Engineer: The target is a beta-lactamase from an unclassified Sulfurovum: MATLQEAIDAFNNNELELSFKLFHELKSTNDADVLFYIGLHYKEGYGTAVDMDNALYYWKKANNKGSLDAKYRLLEITQTTSQCCKN

The starting binder is an antibody Fv: VH: EVKLLESGGGLVKPGGSLKLSCTASGIKFKNFAMSWVRQIPEKRLEWVASIGDSGIAFYPDSVAGRFTISRDNVRNILYLQMSSLRSEDTALYYCARIYRLEYWGQGTLVTVSS VL: DIVMTQAAFSNPVTLGTSASISCRSTKSLVDSEGNNYLYWYLQKPGQSPQLLIYQNSKRFSGVPNRFSSSGSGTDFTLRISRVEAEDVGVYYCAQLLQIPVTFGGGTKLEIK

Here is the predicted structure of the unmutated complex.
Amino acid sequence: MATLQEAIDAFNNNELELSFKLFHELKSTNDADVLFYIGLHYKEGYGTAVDMDNALYYWKKANNKGSLDAKYRLLEITQTTSQCCKN
Amino acid sequence: EVKLLESGGGLVKPGGSLKLSCTASGIKFKNFAMSWVRQIPEKRLEWVASIGDSGIAFYPDSVAGRFTISRDNVRNILYLQMSSLRSEDTALYYCARIYRLEYWGQGTLVTVSS
Amino acid sequence: DIVMTQAAFSNPVTLGTSASISCRSTKSLVDSEGNNYLYWYLQKPGQSPQLLIYQNSKRFSGVPNRFSSSGSGTDFTLRISRVEAEDVGVYYCAQLLQIPVTFGGGTKLEIK
Repeated sequence: MATLQEAIDAFNNNELELSFKLFHELKSTNDADVLFYIGLHYKEGYGTAVDMDNALYYWKKANNKGSLDAKYRLLEITQTTSQCCKN
Repeated sequence: EVKLLESGGGLVKPGGSLKLSCTASGIKFKNFAMSWVRQIPEKRLEWVASIGDSGIAFYPDSVAGRFTISRDNVRNILYLQMSSLRSEDTALYYCARIYRLEYWGQGTLVTVSS
Repeated sequence: DIVMTQAAFSNPVTLGTSASISCRSTKSLVDSEGNNYLYWYLQKPGQSPQLLIYQNSKRFSGVPNRFSSSGSGTDFTLRISRVEAEDVGVYYCAQLLQIPVTFGGGTKLEIK
């Protein structure tokens, strides 16, 4: 099983098919950072098709596990949606 | 390897303005929120600004209305525009990846004195 | 704002012995899901801060297992077993539960 740092290194080196594979191998750990990065891959289409429903699903799970990255991503989405709806 | 490099610090008089820059490499900069944290040497660290990947910014009351954080996701540069500077703003200013604060630059010194 | 409090100095320690650094917050750092938002940083002489412990219990990548953190709610302790010369520096606790993010004043660890 790859480490979290190995998956992050693949991500930062733009090896996006590999990074997606490595983060998915780590999914069973329920690590908040792993879940955050999976959501990011779905949001951007890194190593997978863009899928905002999966992005939100994984970010909500990451937030429930204490991911601050996910928390602030969800807050930004809420503010953008509120701004859009109010306009 | 993630590298964050701050620049733009210097000496400025009270009431003056200064713009700090931070270049980022080794990270998909546009995908992460970024922050500025300052430190008076051998004293408390203080968070001063954060900006999300969508451009939404957050500030503590101590700098709200005087500091503006911004980002250039094409060049991978984080900025801090400081205005109405006060002597208590004198500090070493670090650029950091927000939310876990796990990547920090070396800091750029801002001195505000008469 | 959540105030984080640390003593400015620890007792100087002998190499190879254990050290403890305390931190207190004015509000519980545990959210409704049970996640703890207490973080520990080390600033070695002449360097920027580096993350040691996140969520009170998790060691950041590359941090030796002789570093651990315990406590709950508002009272926290960083423990360093078998202190080495490279552990010299200032240890900061921080809360990342809410904005504004706040740091303790730092505790300086010295070797006898």

Where do they meet?

Analyst: The heavy chain covers a hydrophobic patch around target Phe11 and Tyr46 and forms salt bridges with target Asp33, Asp69 and Arg73. The light chain lies against target Asn64 to Gly66, and both chains reach target Leu68 and Tyr72. These structures and all binding changes are computed by a model, not measured. Numbering is sequential along each chain. I label binder residues heavy or light, and unlabelled residues are the target's.

Engineer: What does arginine in place of light Tyr37 do?

Analyst: The tyrosine rests against Gly66 and Leu68. With arginine, predicted binding is weaker. It hydrogen-bonds to the Gly66 backbone but gives up Leu68, and light Asn35 loses its bond to the Asn64 backbone. An aromatic ring probably suits the leucine better than a charged group does.

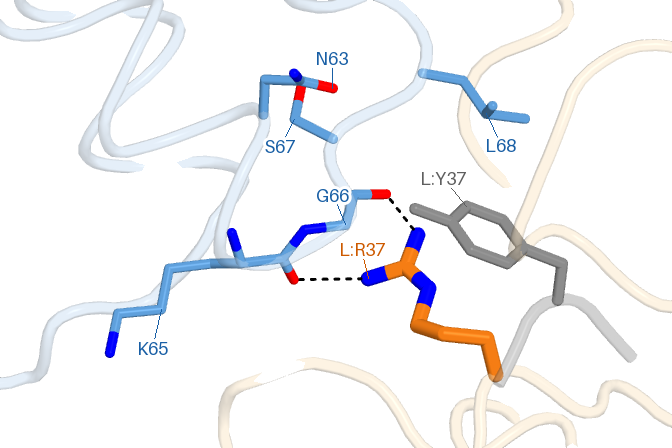
Arginine in place of light Tyr37 near target Gly66 and Leu68, with the old side chain gray, the new one orange and target residues blue. Each close-up shows one of several predicted models, with close polar atoms joined by dashes; the text counts only contacts that most of the models share.

Engineer: And isoleucine in place of light Tyr39?

Analyst: This tyrosine only grazes Leu68. The variant ranks about level, so the parent sequence, the best design so far, stays as it is. Isoleucine makes no lasting target contact, and there seems to be little to lose here.

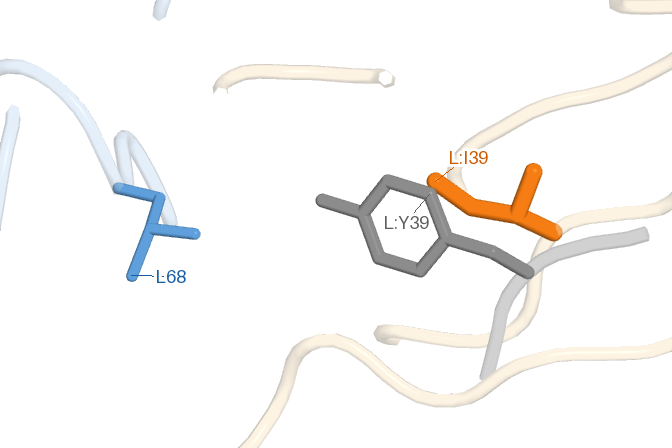
Isoleucine in place of light Tyr39, shown with target Leu68.

Engineer: What about valine in place of heavy Ile27?

Analyst: The isoleucine brushes Asn12. Predicted binding is essentially unchanged, and the substitution is not kept. Valine brushes the same residue, suggesting that the extra carbon adds little.

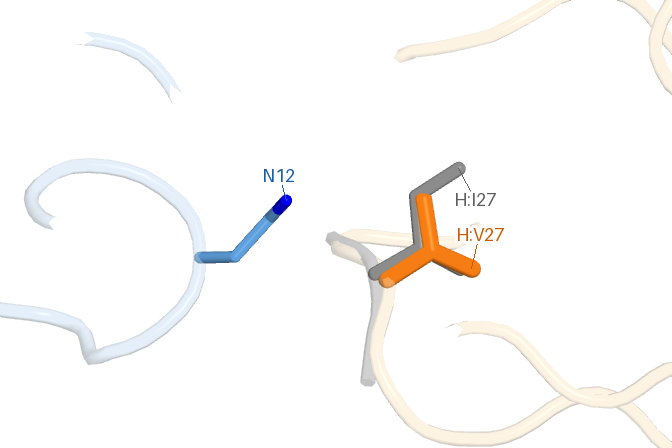
Valine in place of heavy Ile27, beside target Asn12.

Engineer: How does tyrosine in place of heavy Phe32 fare?

Analyst: The phenylalanine, in CDR-H1, sits against Phe11 and Tyr37. This variant ranks higher and becomes the parent sequence. Tyrosine keeps the Phe11 contact and adds hydrogen bonds to Asn12 and Tyr37, while heavy Asn31 now reaches Phe11 too. The likely benefit is a hydroxyl that finds polar partners at the edge of a hydrophobic patch.

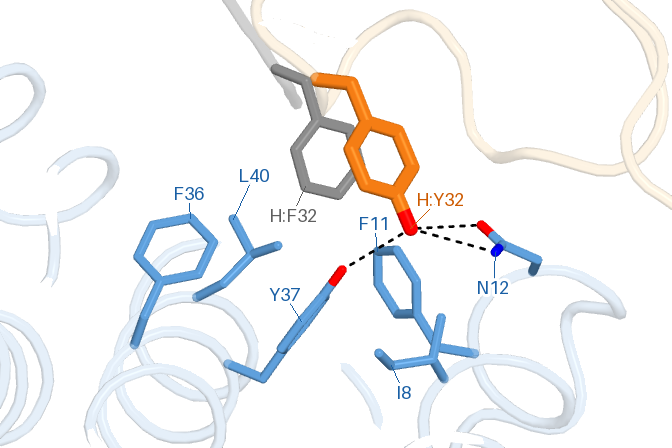
Tyrosine in place of heavy Phe32, among target Phe11, Asn12 and Tyr37.

Engineer: What happens with phenylalanine in place of heavy Tyr99?

Analyst: That CDR-H3 tyrosine lies across Leu68, Asp69 and Tyr72. The ranking hardly moves, and tyrosine stays. Phenylalanine touches the same residues, so the hydroxyl appears dispensable in this background.

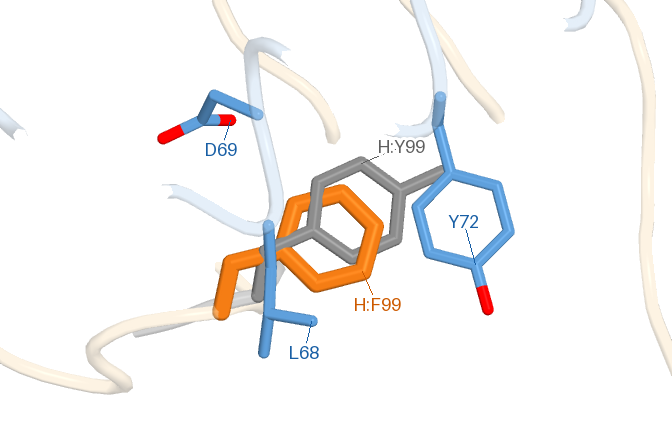
Phenylalanine in place of heavy Tyr99, with target Leu68, Asp69 and Tyr72.

Engineer: And asparagine in place of heavy Tyr99?

Analyst: This takes the whole ring away from Leu68, Asp69 and Tyr72. Predicted binding is again about the same, so the parent sequence stands. Asparagine keeps Leu68 and hydrogen-bonds to both the side chain and backbone of Asp69, while heavy Ile98 takes over the Tyr72 contact. Those gains may offset the missing ring.

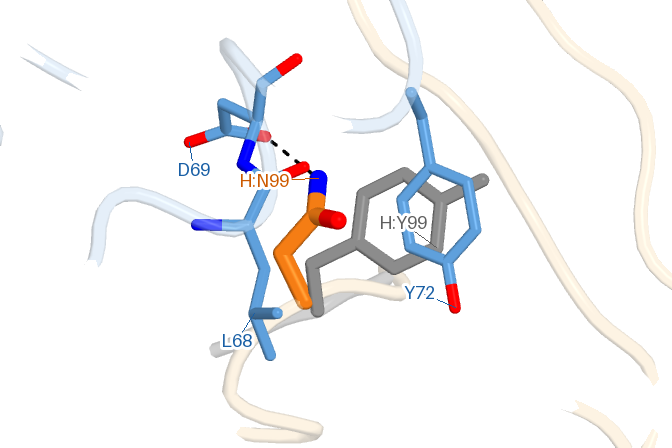
Asparagine in place of heavy Tyr99, with target Leu68, Asp69 and Tyr72.

Engineer: What comes of valine in place of heavy Asn31?

Analyst: The asparagine touches Phe11, Leu40 and Tyr46, with a hydrogen bond to Tyr46 and another from its backbone to Arg73. Predicted binding is stronger, and valine joins the parent sequence. It drops the Tyr46 hydrogen bond but keeps the packing and the backbone bond, and heavy Tyr32 settles against Tyr37. Such greasy surroundings probably favor a nonpolar side chain over an amide, which is costly to strip of water.

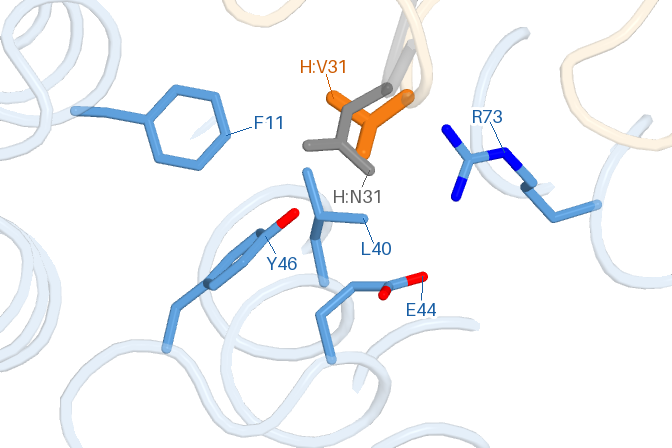
Valine in place of heavy Asn31, among target Phe11, Leu40, Tyr46 and Arg73.

Engineer: On this parent sequence, what does phenylalanine in place of heavy Tyr99 do?

Analyst: The tyrosine still meets Leu68, Asp69 and Tyr72. This time the variant ranks lower and is set aside. Phenylalanine holds those contacts, but heavy Tyr32 loses Phe11. The local contacts do not explain the drop, though the substitution's effect may depend on the background, which now includes heavy Val31.

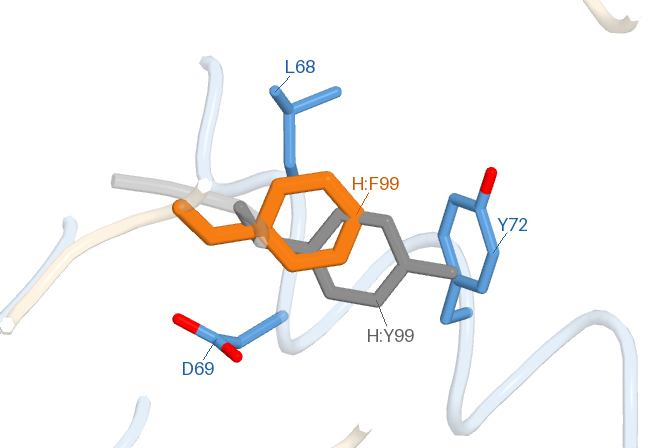
Phenylalanine in place of heavy Tyr99, beside target Leu68, Asp69 and Tyr72.

Engineer: How about leucine in place of heavy Lys28?

Analyst: The lysine runs along Phe11, Leu16 and Tyr46 and hydrogen-bonds to Asn14. Predicted binding is far weaker with leucine, so lysine stays. Leucine reaches only Phe11, and heavy Ile27, heavy Val31 and heavy Tyr32 also lose packing. Lysine apparently supplies both a long hydrocarbon stem and a polar tip, and leucine cannot match that combination.

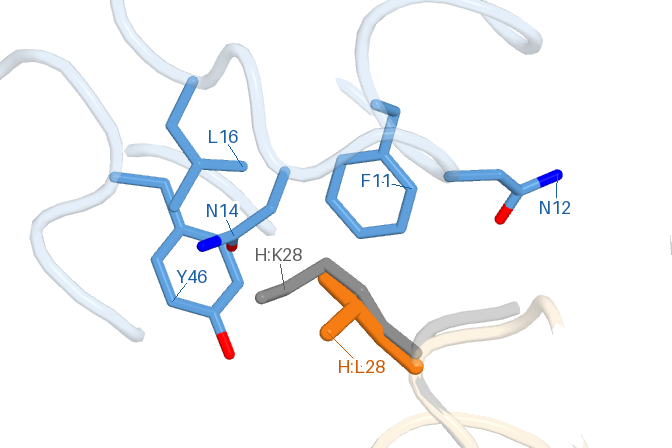
Leucine in place of heavy Lys28, with target Phe11, Asn14, Leu16 and Tyr46.

Engineer: What follows from glycine in place of heavy Tyr103?

Analyst: The tyrosine has only glancing contact with Gln5, Ile8 and Asn12. The variant ranks lower and is dropped. Glycine has no stable target contact, and the binder shifts. Heavy Phe58 gains Tyr72, but heavy Tyr32 loses its Asn12 bond and heavy Lys28 leaves Leu16. The ring may help position the binder despite touching so little.

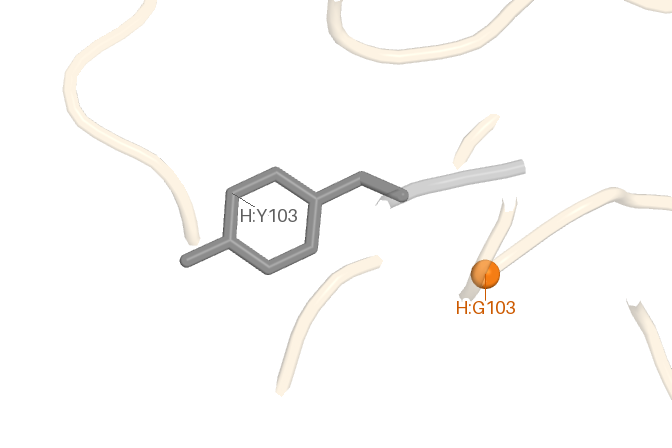
Glycine in place of heavy Tyr103, with the old binder overlaid on the new pose and no target residue near enough to draw.

Engineer: And threonine in place of heavy Gly26?

Analyst: The glycine just skims Asn12. Threonine ranks far lower, leaving the parent sequence unchanged. It finds no steady partner, and although contacts appear elsewhere, CDR-H1 loses packing against Phe11, Asn12 and Leu16. Glycine may allow a backbone shape that a branched residue resists.

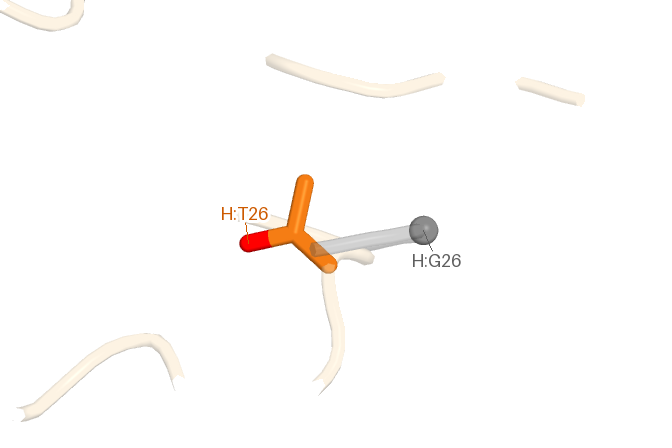
Threonine in place of heavy Gly26, with the old binder overlaid on the new pose and no target residue within drawing range.

Engineer: What does tyrosine in place of heavy Phe58 give?

Analyst: This CDR-H2 phenylalanine has no consistent contact with the target. Tyrosine makes predicted binding stronger and is carried forward. It lies against Tyr72 and Glu76 and hydrogen-bonds to Glu76, which heavy Ser54 now also packs against. The hydroxyl plausibly anchors the ring to the carboxylate, extending the interface.

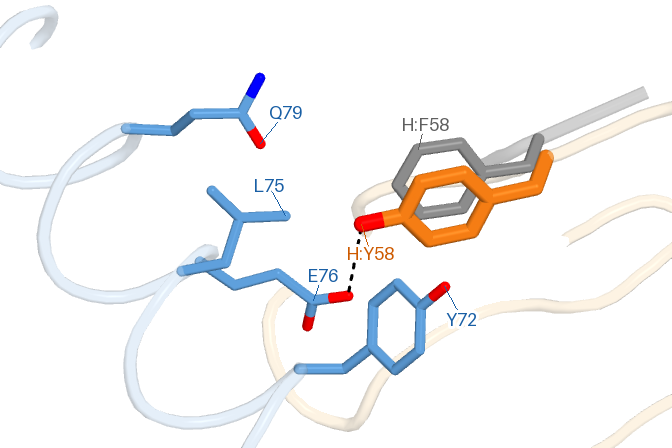
Tyrosine in place of heavy Phe58, near target Tyr72 and Glu76.

Engineer: What about asparagine in place of heavy Lys28?

Analyst: The lysine still spans Phe11, Leu16 and Tyr46 and bonds to Asn14. The variant ranks lower and is not adopted. Asparagine hydrogen-bonds to Asn12 instead and keeps none of that packing. As with leucine, the side chain is probably too short to cover the patch.

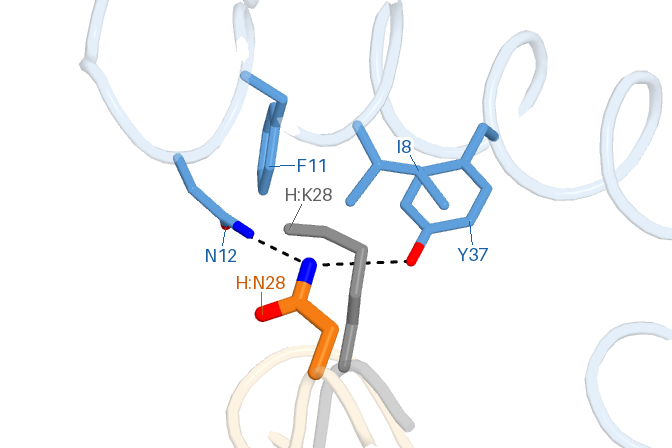
Asparagine in place of heavy Lys28 near target Phe11 and Asn12, with the old binder overlaid on the new pose.

Engineer: And lysine in place of heavy Arg97?

Analyst: The arginine forms a salt bridge with Asp69. Predicted binding holds about steady, and arginine remains. Lysine makes the same bridge, so either positive group seems to serve.

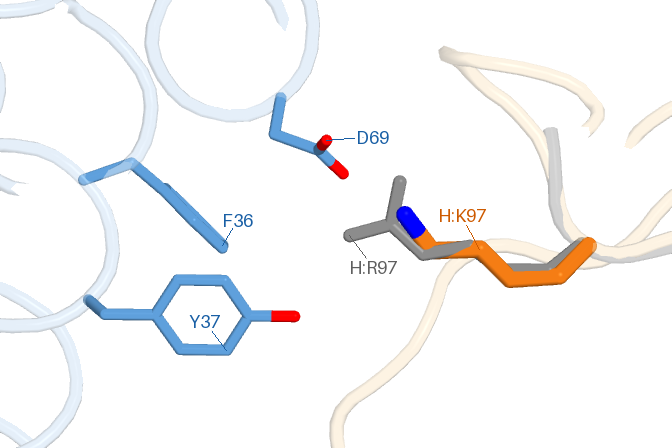
Lysine in place of heavy Arg97, with target Phe36, Tyr37 and Asp69.

Engineer: How does methionine in place of light Glu33 compare?

Analyst: The glutamate leans on Asn64. The variant ranks alongside the parent sequence and does not replace it. Methionine makes the same contact, which suggests that the charge matters little there.

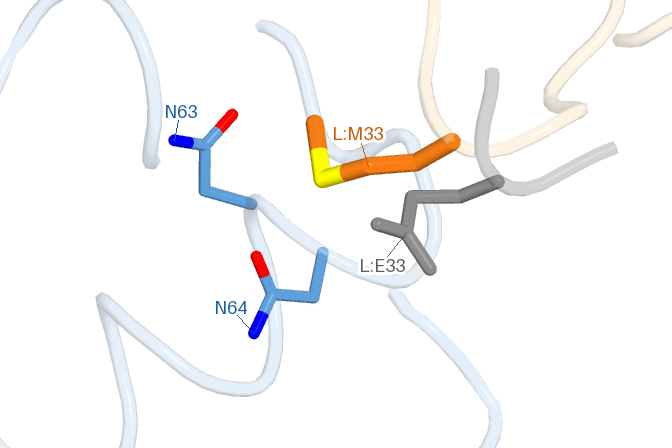
Methionine in place of light Glu33, beside target Asn63 and Asn64.

Engineer: Which design comes out best overall?

Analyst: It carries heavy Val31, heavy Tyr32 and heavy Tyr58, and its predicted binding is far stronger than the starting design's, with a confidently modelled interface. Its sequence is: VH: EVKLLESGGGLVKPGGSLKLSCTASGIKFKVYAMSWVRQIPEKRLEWVASIGDSGIAYYPDSVAGRFTISRDNVRNILYLQMSSLRSEDTALYYCARIYRLEYWGQGTLVTVSS VL: DIVMTQAAFSNPVTLGTSASISCRSTKSLVDSEGNNYLYWYLQKPGQSPQLLIYQNSKRFSGVPNRFSSSGSGTDFTLRISRVEAEDVGVYYCAQLLQIPVTFGGGTKLEIK

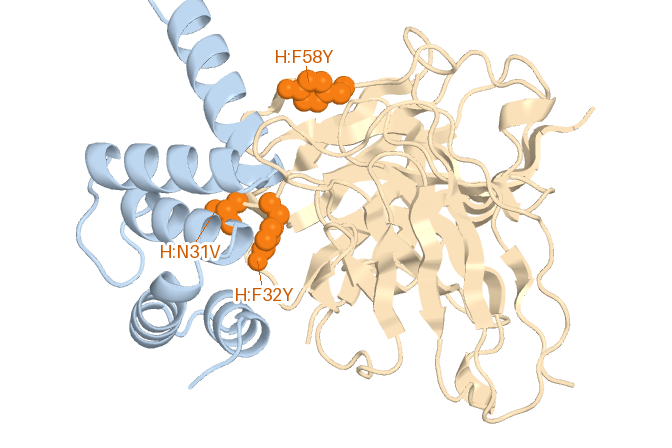
The whole final complex, with the target pale blue, the binder pale orange and the side chains that differ from the start as orange spheres.

Engineer: So what does this target want from a binder?

Analyst: The predictions favor close coverage of the Phe11 and Tyr46 patch by CDR-H1: a long lysine at heavy 28, a small nonpolar side chain at heavy 31, and a tyrosine at heavy 32 that bonds to Asn12 and Tyr37. They also favor tyrosine at heavy 58 for Glu76 and an aromatic ring at light 37 against Leu68. Either arginine or lysine at heavy 97 can pair with Asp69, while tyrosine is the safest choice at heavy 99, where tolerance seems to vary with the background.

They argue against shortening heavy Lys28, putting arginine at light 37, or assuming that a residue with little contact is free to change. Heavy Gly26 and heavy Tyr103 make only faint contact when their variants are tried, yet replacing either weakens predicted binding, probably by disturbing how CDR-H1 sits on the target.